Mutating an antibody Fv against an Ssb-like OB fold protein

The target was the single-stranded DNA binding protein Ssb-like OB fold domain-containing protein from Candidatus Pacearchaeota, possibly just one domain of it.

Target sequence (residues written without a prefix): MKVAELKAGEGKVDVVVTIKSKEEPRSMIKFGKELVLCNAVAEDDSGEIKLTLWNADATRVSKGDKVHITNGYVSEFQGERQLTAGKFGKIEVLEEAEE

Starting Fv (H: for heavy, L: for light, each chain numbered sequentially): VH: QVQLVQSGAEVKKPGSSVKVSCKASGGSISDFGVGWVRQAPGQGLEWVGSVDLEIEITNYARKFQGRVTITADKSSNIAYMELTSLRFEDTAVYYCARDEYYYDSSTKKNYYLPMAVWGQGTTVTVSS VL: QSALTQPPSASGSPGQSVTISCTGTYNDDEELGDVSWYQQHAGKVPKLMIFEDSKRPSGVPDRFSGSKSGNTASLTVSGLQAEDEADYYCSSDSGALGVYVFGGGTKLTVL

Modelled complex:
Amino acid sequence: MKVAELKAGEGKVDVVVTIKSKEEPRSMIKFGKELVLCNAVAEDDSGEIKLTLWNADATRVSKGDKVHITNGYVSEFQGERQLTAGKFGKIEVLEEAEE
Amino acid sequence: QVQLVQSGAEVKKPGSSVKVSCKASGGSISDFGVGWVRQAPGQGLEWVGSVDLEIEITNYARKFQGRVTITADKSSNIAYMELTSLRFEDTAVYYCARDEYYYDSSTKKNYYLPMAVWGQGTTVTVSS
Amino acid sequence: QSALTQPPSASGSPGQSVTISCTGTYNDDEELGDVSWYQQHAGKVPKLMIFEDSKRPSGVPDRFSGSKSGNTASLTVSGLQAEDEADYYCSSDSGALGVYVFGGGTKLTVL
Repeated sequence: MKVAELKAGEGKVDVVVTIKSKEEPRSMIKFGKELVLCNAVAEDDSGEIKLTLWNADATRVSKGDKVHITNGYVSEFQGERQLTAGKFGKIEVLEEAEE
Repeated sequence: QVQLVQSGAEVKKPGSSVKVSCKASGGSISDFGVGWVRQAPGQGLEWVGSVDLEIEITNYARKFQGRVTITADKSSNIAYMELTSLRFEDTAVYYCARDEYYYDSSTKKNYYLPMAVWGQGTTVTVSS
Repeated sequence: QSALTQPPSASGSPGQSVTISCTGTYNDDEELGDVSWYQQHAGKVPKLMIFEDSKRPSGVPDRFSGSKSGNTASLTVSGLQAEDEADYYCSSDSGALGVYVFGGGTKLTVL
């Protein structure tokens, strides 16, 4: 799948993307749990998409990493698509960013 | 004690659109997600989607993809669900529902209750 | 596609116990998440009875109990009373945080 093909509400997303940018992680209490949230921008040769990183992913994924997202989900906010691994998906770092 | 009050009943023609409102009181809608659930006559509950202003996420059930828009306005404390290209099978009661925290004095813990507070429902009738 | 299957009906006599099942029909890639149960009397809004598989909100009698094993959740109503006659829905999260699905519902009749 390519980033340009993704649509809000789509599950079982399987993409390989590069982390273009990453904001500072922030913590909150949500769904009865302490969550760590980090907003990022992911890209491939077809385009860009907002990527939401949760918990351990928020700290272990870095700008410039090439990642494989499996069983992901596309949500939105104010008309802008956002990708996430979600509760059941995974983010695997394929290539770490160069120093 | 949060309360959710929804807009009044609507009668719509096929192919038109409806926008249902859900006003919260007793708490900000930006503190919790607001979900939308519908129930056709004699049928079960069906999740439509949700919005959460705190984590900035909107989700839709795949069935409604492309036809539904769920928004919320923090300043007015109102959430909205808009459904377009209405069909006869969209005739239903549409509920908004909100999560809640509950403090259990026996465990001394706060628990997160999904869809614990419900609006009164808004009947949408699609007829020609 | 994610789906939850419930029996369409269940029944019991006053004082008996009834168990309503809720089975995820989507295997392998998605396990049944945290399960909630909702009670809906005719003409009323739904009421949360069970959350996080087995926990009760304040004010829900302990004769309502929930459990989950594998891809099947269960709601047990013991000591059946006439007011327990209602529709019961399971729900589970699916995909991203805050994405839910409902079961088809079970009409519980108290004979």

All structures here were computer models, and the effects on binding were predicted from them rather than measured.

The first round tried H:Y112F in CDR-H3, which did not alter the predicted association with the target. The tyrosine had rested against F31, and phenylalanine did the same, so the hydroxyl appeared dispensable. Elsewhere, L:D34 gained a salt bridge to K87 and H:I57 lost touch with W54. The starting Fv remained the best design so far.

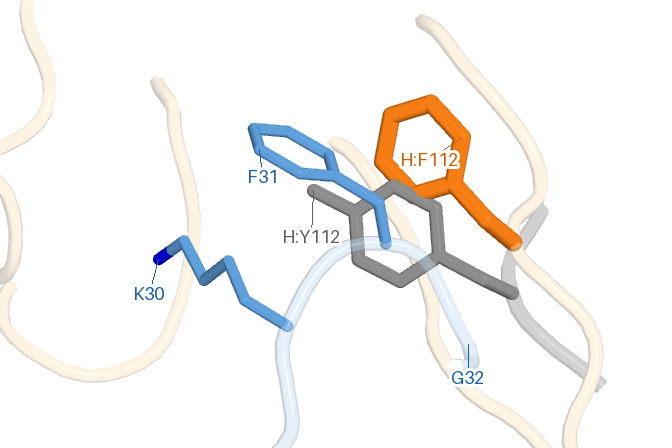
H:Y112F near K30, F31 and G32, with the old side chain in gray, the new one in orange and target residues in blue. Here and below, any dashes link polar atoms that lie close in one sampled model; a bond that most other predictions lack is treated as absent in the text.

With L:L97G in CDR-L3, the modelled complex seemed just as tightly bound. Leucine had leaned on the aromatic rings of F31 and W54, whereas glycine made no lasting contact. That suggested the leucine was contributing less than its location implied. The mutation was not kept.

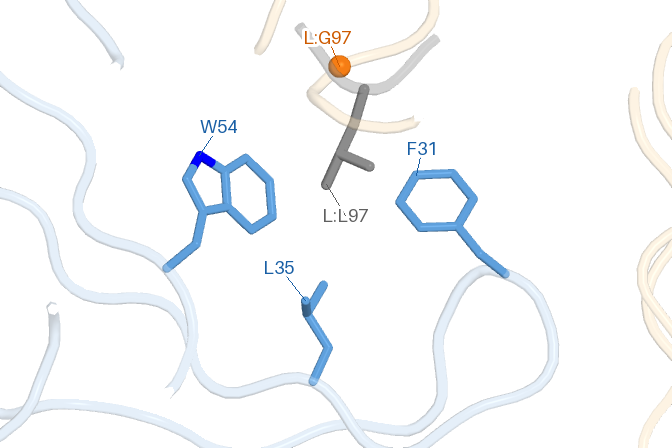
L:L97G with target residues F31, L35 and W54.

Predicted affinity for the H:N59M variant stayed the same. The CDR-H2 asparagine had only grazed Y73 and S75, and the longer, greasier methionine settled against both. Extra contact there was evidently not enough to help, and asparagine stayed.

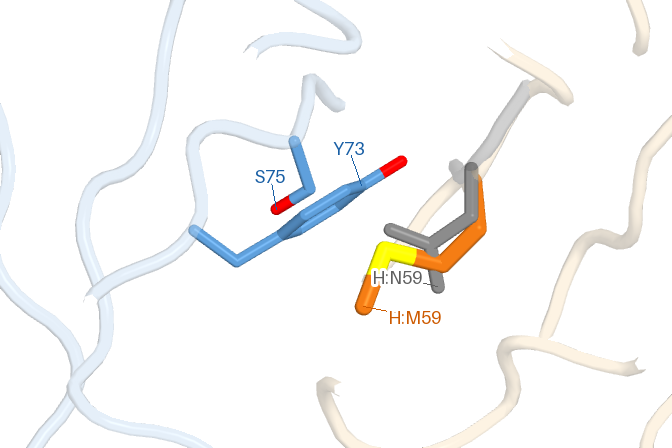
H:N59M beside Y73 and S75 of the target.

Introducing L:E31A in CDR-L1 left predicted binding steady. Glutamate and alanine each just brushed F88, so the negative charge probably had no real job at this edge of the interface. The starting sequence was retained.

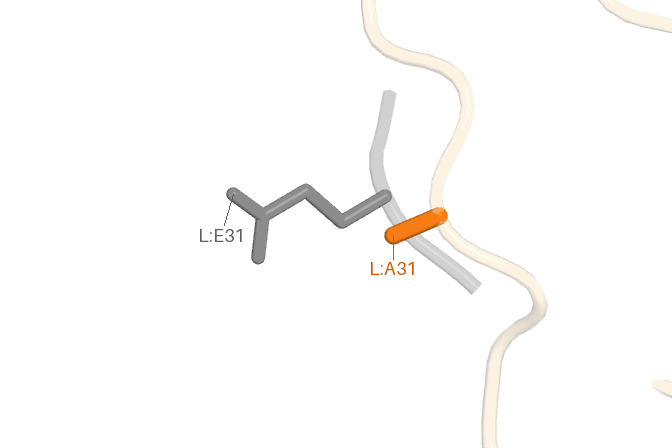
L:E31A, with no target residue near enough to draw.

Relative to the best design so far, H:I57Q in CDR-H2 made no real difference to the computed association. Isoleucine had sat against W54, while glutamine made only glancing contact with T52, W54, S75, E76, F77 and Q82. The position seemed to accept a flexible polar side chain without profiting from it, and the mutation was set aside.

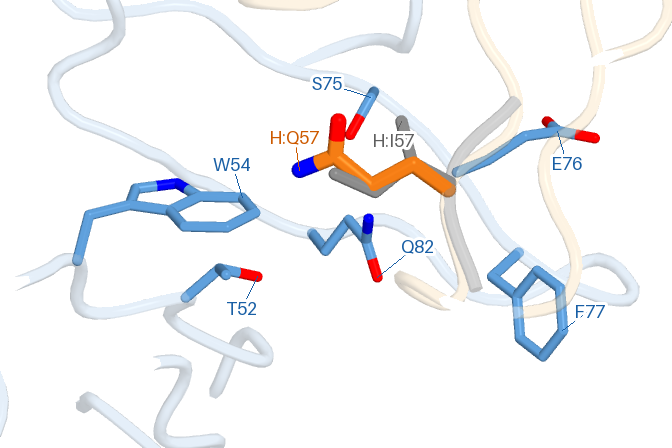
H:I57Q among T52, W54, S75, E76, F77 and Q82.

With H:I57V, the complex again seemed about as tightly bound in the prediction. Valine, one carbon shorter, gave up W54 and merely skimmed S75, E76, F77 and Q82, while L:N27 picked up a contact with K12. As with glutamine, losing the firm W54 contact cost little, but there was no gain to keep.

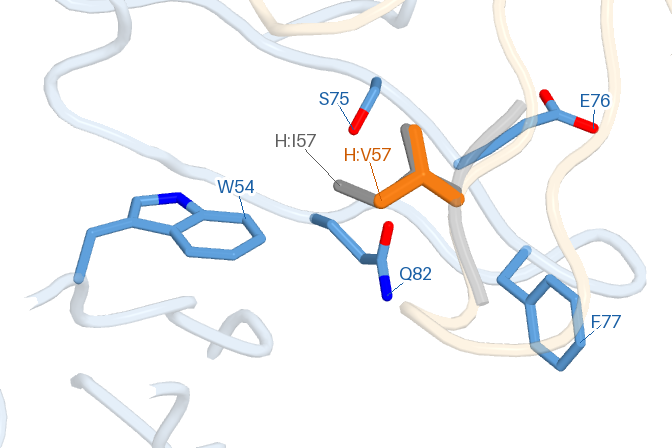
H:I57V with W54, S75, E76, F77 and Q82 around it.

Predicted affinity for the H:Y101E variant went up. The CDR-H3 tyrosine had lain against I29 and hydrogen bonded to its backbone. Glutamate instead lay along K30 and hydrogen bonded to the backbone of F31 and G32, while H:N110 took over contact with I29. A carboxylate is a good acceptor for the exposed backbone NH groups of a loop, which may explain the gain. The nearby positive charge of K30 could also have helped, although no salt bridge was seen. This became the best design so far.

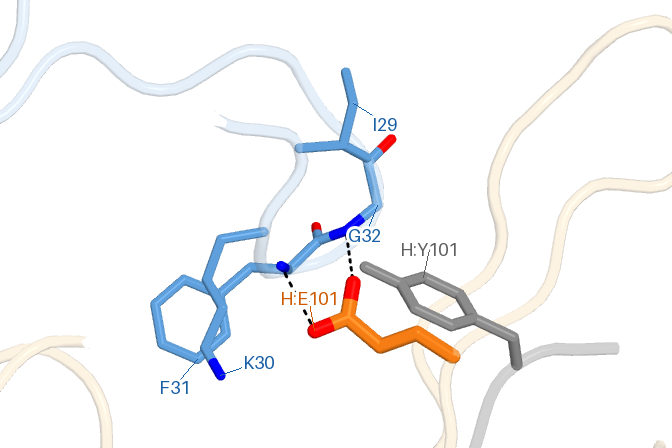
H:Y101E next to the target stretch I29, K30, F31 and G32.

Putting L:G95Y into CDR-L3 of that design gave steady predicted binding. Glycine had formed a backbone-to-backbone hydrogen bond with K87. Tyrosine preserved it and added contacts with G11 and Y73, so there was room for a ring but no apparent reward for one. It was not carried forward.

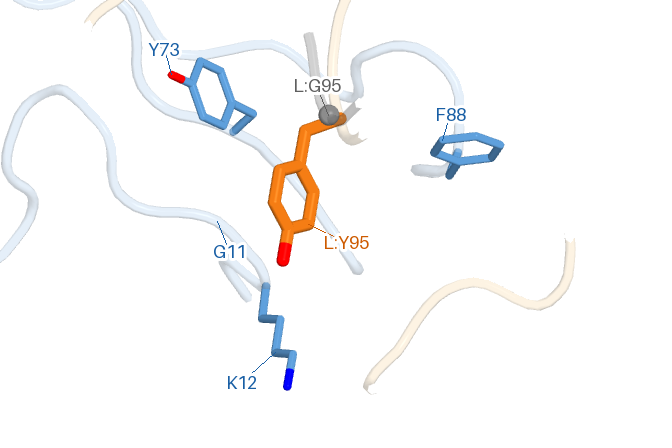
L:G95Y with target residues G11, K12, Y73 and F88.

Compared with the best design so far, L:G95D did not shift the predicted association either. Aspartate touched Y73 and kept the backbone bond to K87. Hydrogen bonds appeared from H:T58 to the E76 backbone, H:N59 to S75 and L:N27 to K12, while L:L97 came away from W54. With three very different residues performing alike, the backbone seemed to be what counted at L:95, and glycine stayed.

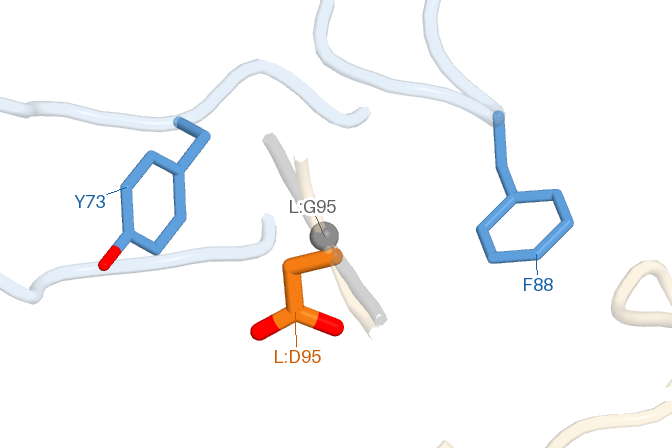
L:G95D beside Y73 and F88.

With L:L97H, the modelled complex seemed more tightly bound. Histidine kept the leucine's contacts with F31 and W54 and also reached K87. Around it, H:N59 gained a hydrogen bond to S75 and L:D34 a salt bridge to K87, while H:I57 lost its W54 contact. Since glycine had matched leucine earlier, plain hydrophobic bulk was unlikely to be the reason. A flat, polar ring may simply have suited a site bordered by both aromatics and a lysine. The histidine joined H:Y101E in the best design so far.

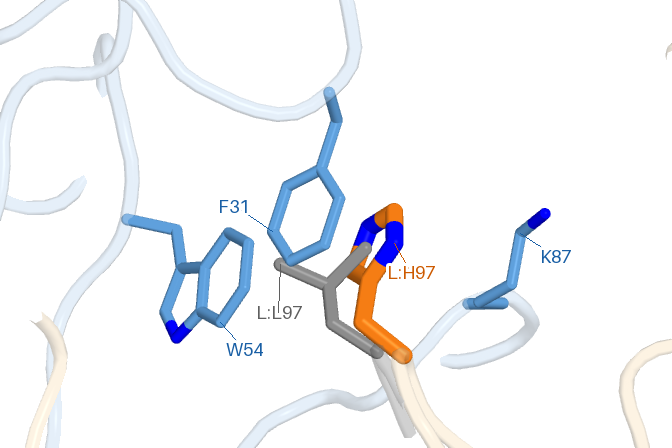
L:L97H with F31, W54 and K87 of the target.

Predicted affinity for the L:G98Y variant, one position further along CDR-L3, went up. Glycine had made no persistent contact, whereas tyrosine lay against F31. In CDR-L1, L:Y26 let go of F88 and L:N27 of K12. Covering more of an exposed phenylalanine with another ring plausibly outweighed those peripheral losses. This mutation was carried forward with the previous two.

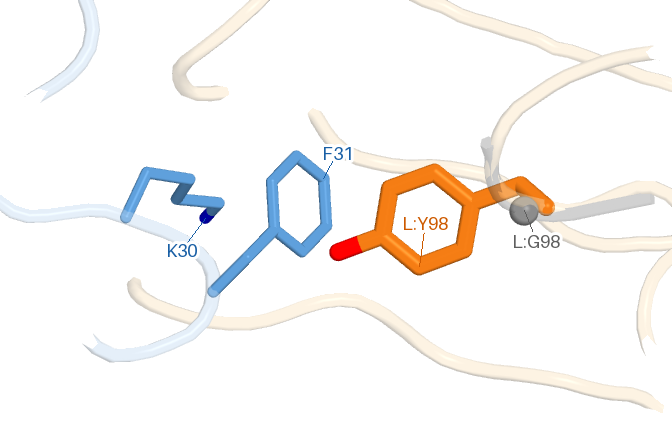
L:G98Y near K30 and F31.

Introducing H:G33W in CDR-H1 gave much looser predicted binding. Glycine had been in faint contact with K30, and tryptophan found no stable partner on the target. The backbone hydrogen bond from H:D31 to K30 disappeared, as did the contact between H:I55 and W54, with only L:Y26 regaining F88 in return. The large indole probably disturbed the heavy chain loops around K30, so it was dropped.

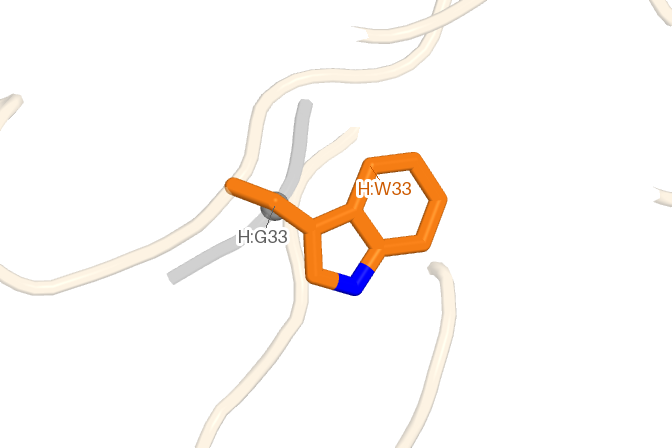
H:G33W, with no target residue within drawing range.

Relative to the best design so far, H:I57F weakened the predicted association. Where isoleucine had touched W54, phenylalanine pressed against W54, S75 and T84, but H:I55 lost its own hold on W54. Glutamine and valine had been tolerated here, so the likely problem was a rigid, bulky ring crowding out a more useful neighbour. Isoleucine was retained.

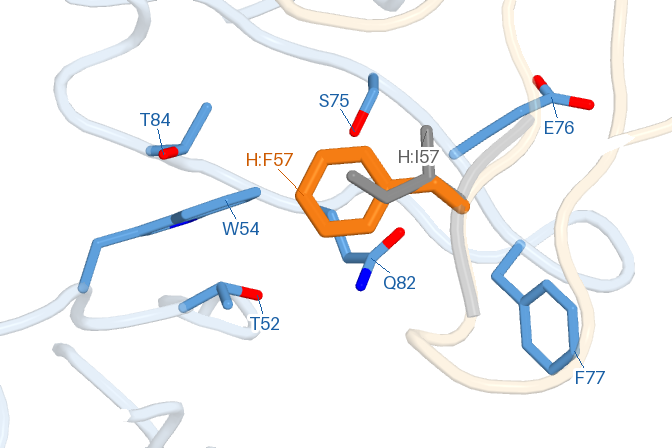
H:I57F amid target residues including W54, S75, F77 and T84.

With H:F32L in CDR-H1, the computed complex seemed as tightly bound as before. Both side chains had only marginal contact with K30, and no other contacts changed. Leucine was apparently an adequate hydrophobic substitute, but it offered no advantage and was not adopted.

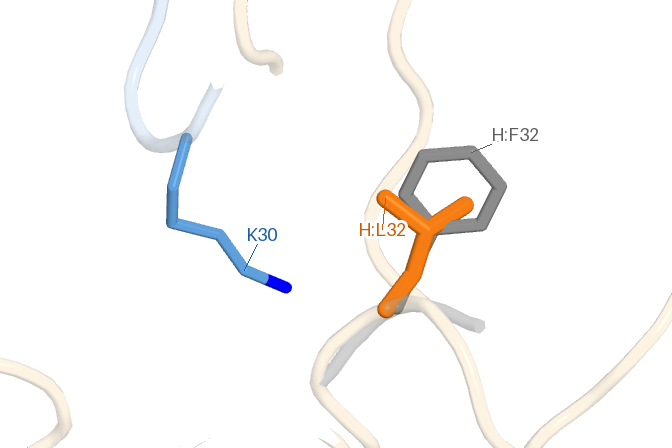
H:F32L near the target's K30.

Predicted affinity for the L:D93G variant went down. The CDR-L3 aspartate had lain against K87 and formed a salt bridge with it, and glycine could do neither. The backbone bond from L:G95 to K87 went too, along with hydrogen bonds from H:N59 to S75 and H:Q65 to E76, although H:Y60 gained one to E76. The charge pair may therefore have helped to position a wider stretch of the interface. Aspartate stayed.

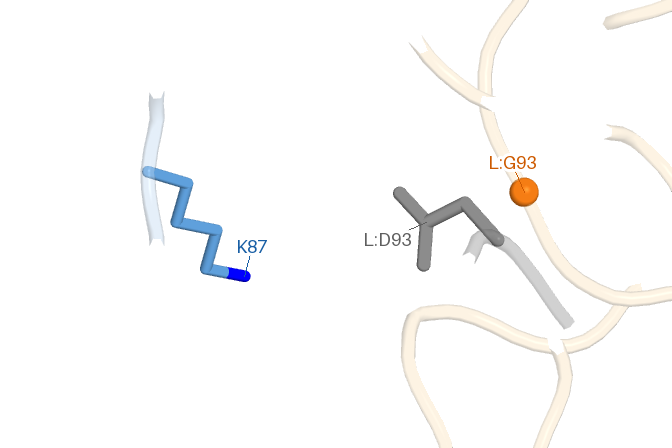
L:D93G beside the target's K87.

Making the L:V99I mutation in CDR-L3 left predicted binding steady. Valine and isoleucine both rested on Y73, so a branched hydrophobic side chain of either size seemed to serve. The valine was kept.

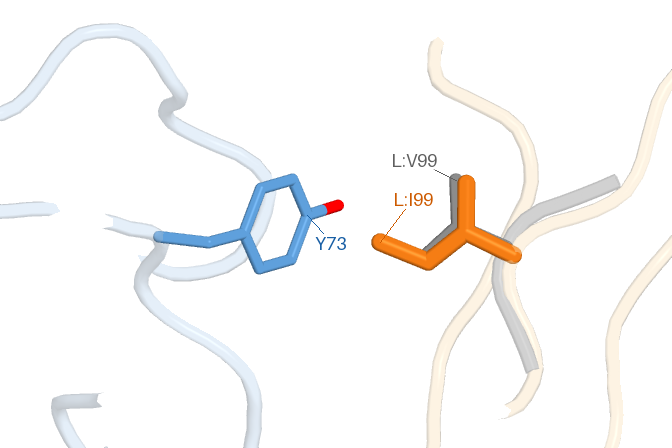
L:V99I with the target's Y73.

Against the best design so far, L:Y26L in CDR-L1 did not alter the modelled association. Neither residue held a consistent contact with the target in this background, which fit the lack of effect. The mutation was not taken up.

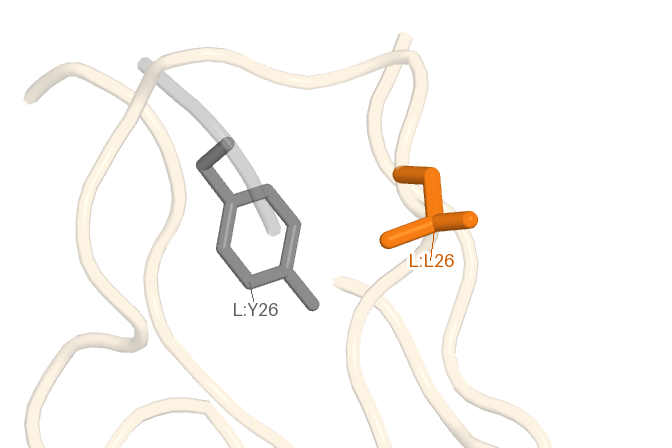
L:Y26L, with the old binder overlaid on the new pose and no target residue close enough to show.

The best design overall carried H:Y101E, L:L97H and L:G98Y. It was predicted to bind far better than the starting Fv, and its interface was modelled with confidence.

Final sequence: VH: QVQLVQSGAEVKKPGSSVKVSCKASGGSISDFGVGWVRQAPGQGLEWVGSVDLEIEITNYARKFQGRVTITADKSSNIAYMELTSLRFEDTAVYYCARDEEYYDSSTKKNYYLPMAVWGQGTTVTVSS VL: QSALTQPPSASGSPGQSVTISCTGTYNDDEELGDVSWYQQHAGKVPKLMIFEDSKRPSGVPDRFSGSKSGNTASLTVSGLQAEDEADYYCSSDSGAHYVYVFGGGTKLTVL

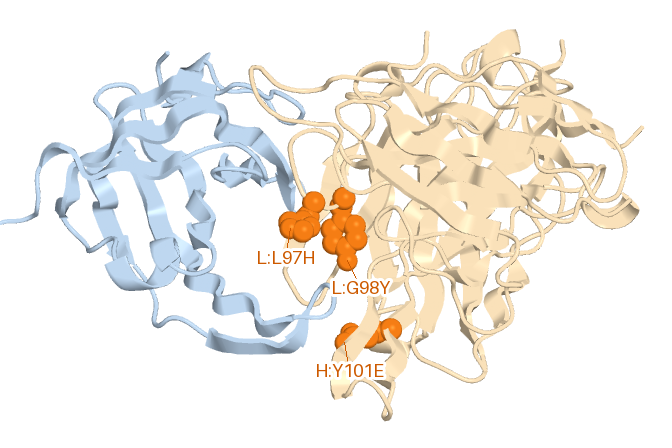
The whole final complex, with the target in pale blue, the binder in pale orange and side chains that differ from the start as orange spheres.

For this target, the predictions favored a binder that surrounded K30 and F31. In the final model, K30 formed salt bridges with H:D52 and H:E54 and a hydrogen bond with the H:D31 backbone. Glutamate was preferred to tyrosine at nearby H:101, though the contacts it first made did not persist in the final model, leaving the reason uncertain. F31 favored rings, namely histidine at L:97 and tyrosine at L:98, with tyrosine or phenylalanine serving equally at H:112. The hydrophobic H:I55, never itself mutated, touched M28, K30, F31, L37 and W54.

K87 was the other apparent anchor, favoring an aspartate at L:93 and bonding to the backbone of L:95. Between the two anchors, Y73 took the small hydrophobic side chains of L:A96 and L:V99, H:L53 and H:E56 lay against F77, and S75 and E76 hydrogen bonded to H:N59, H:T58 and H:Q65.

The predictions argued against removing the aspartate at L:93 and against large rings at H:33 or H:57, both of which separated H:I55 from W54. They gave no reward for extra bulk at H:59, L:95 or L:99, or for the changes tried in CDR-L1. What they favored was acidic partners for the two lysines, rings around F31, and enough room for H:I55 to stay seated.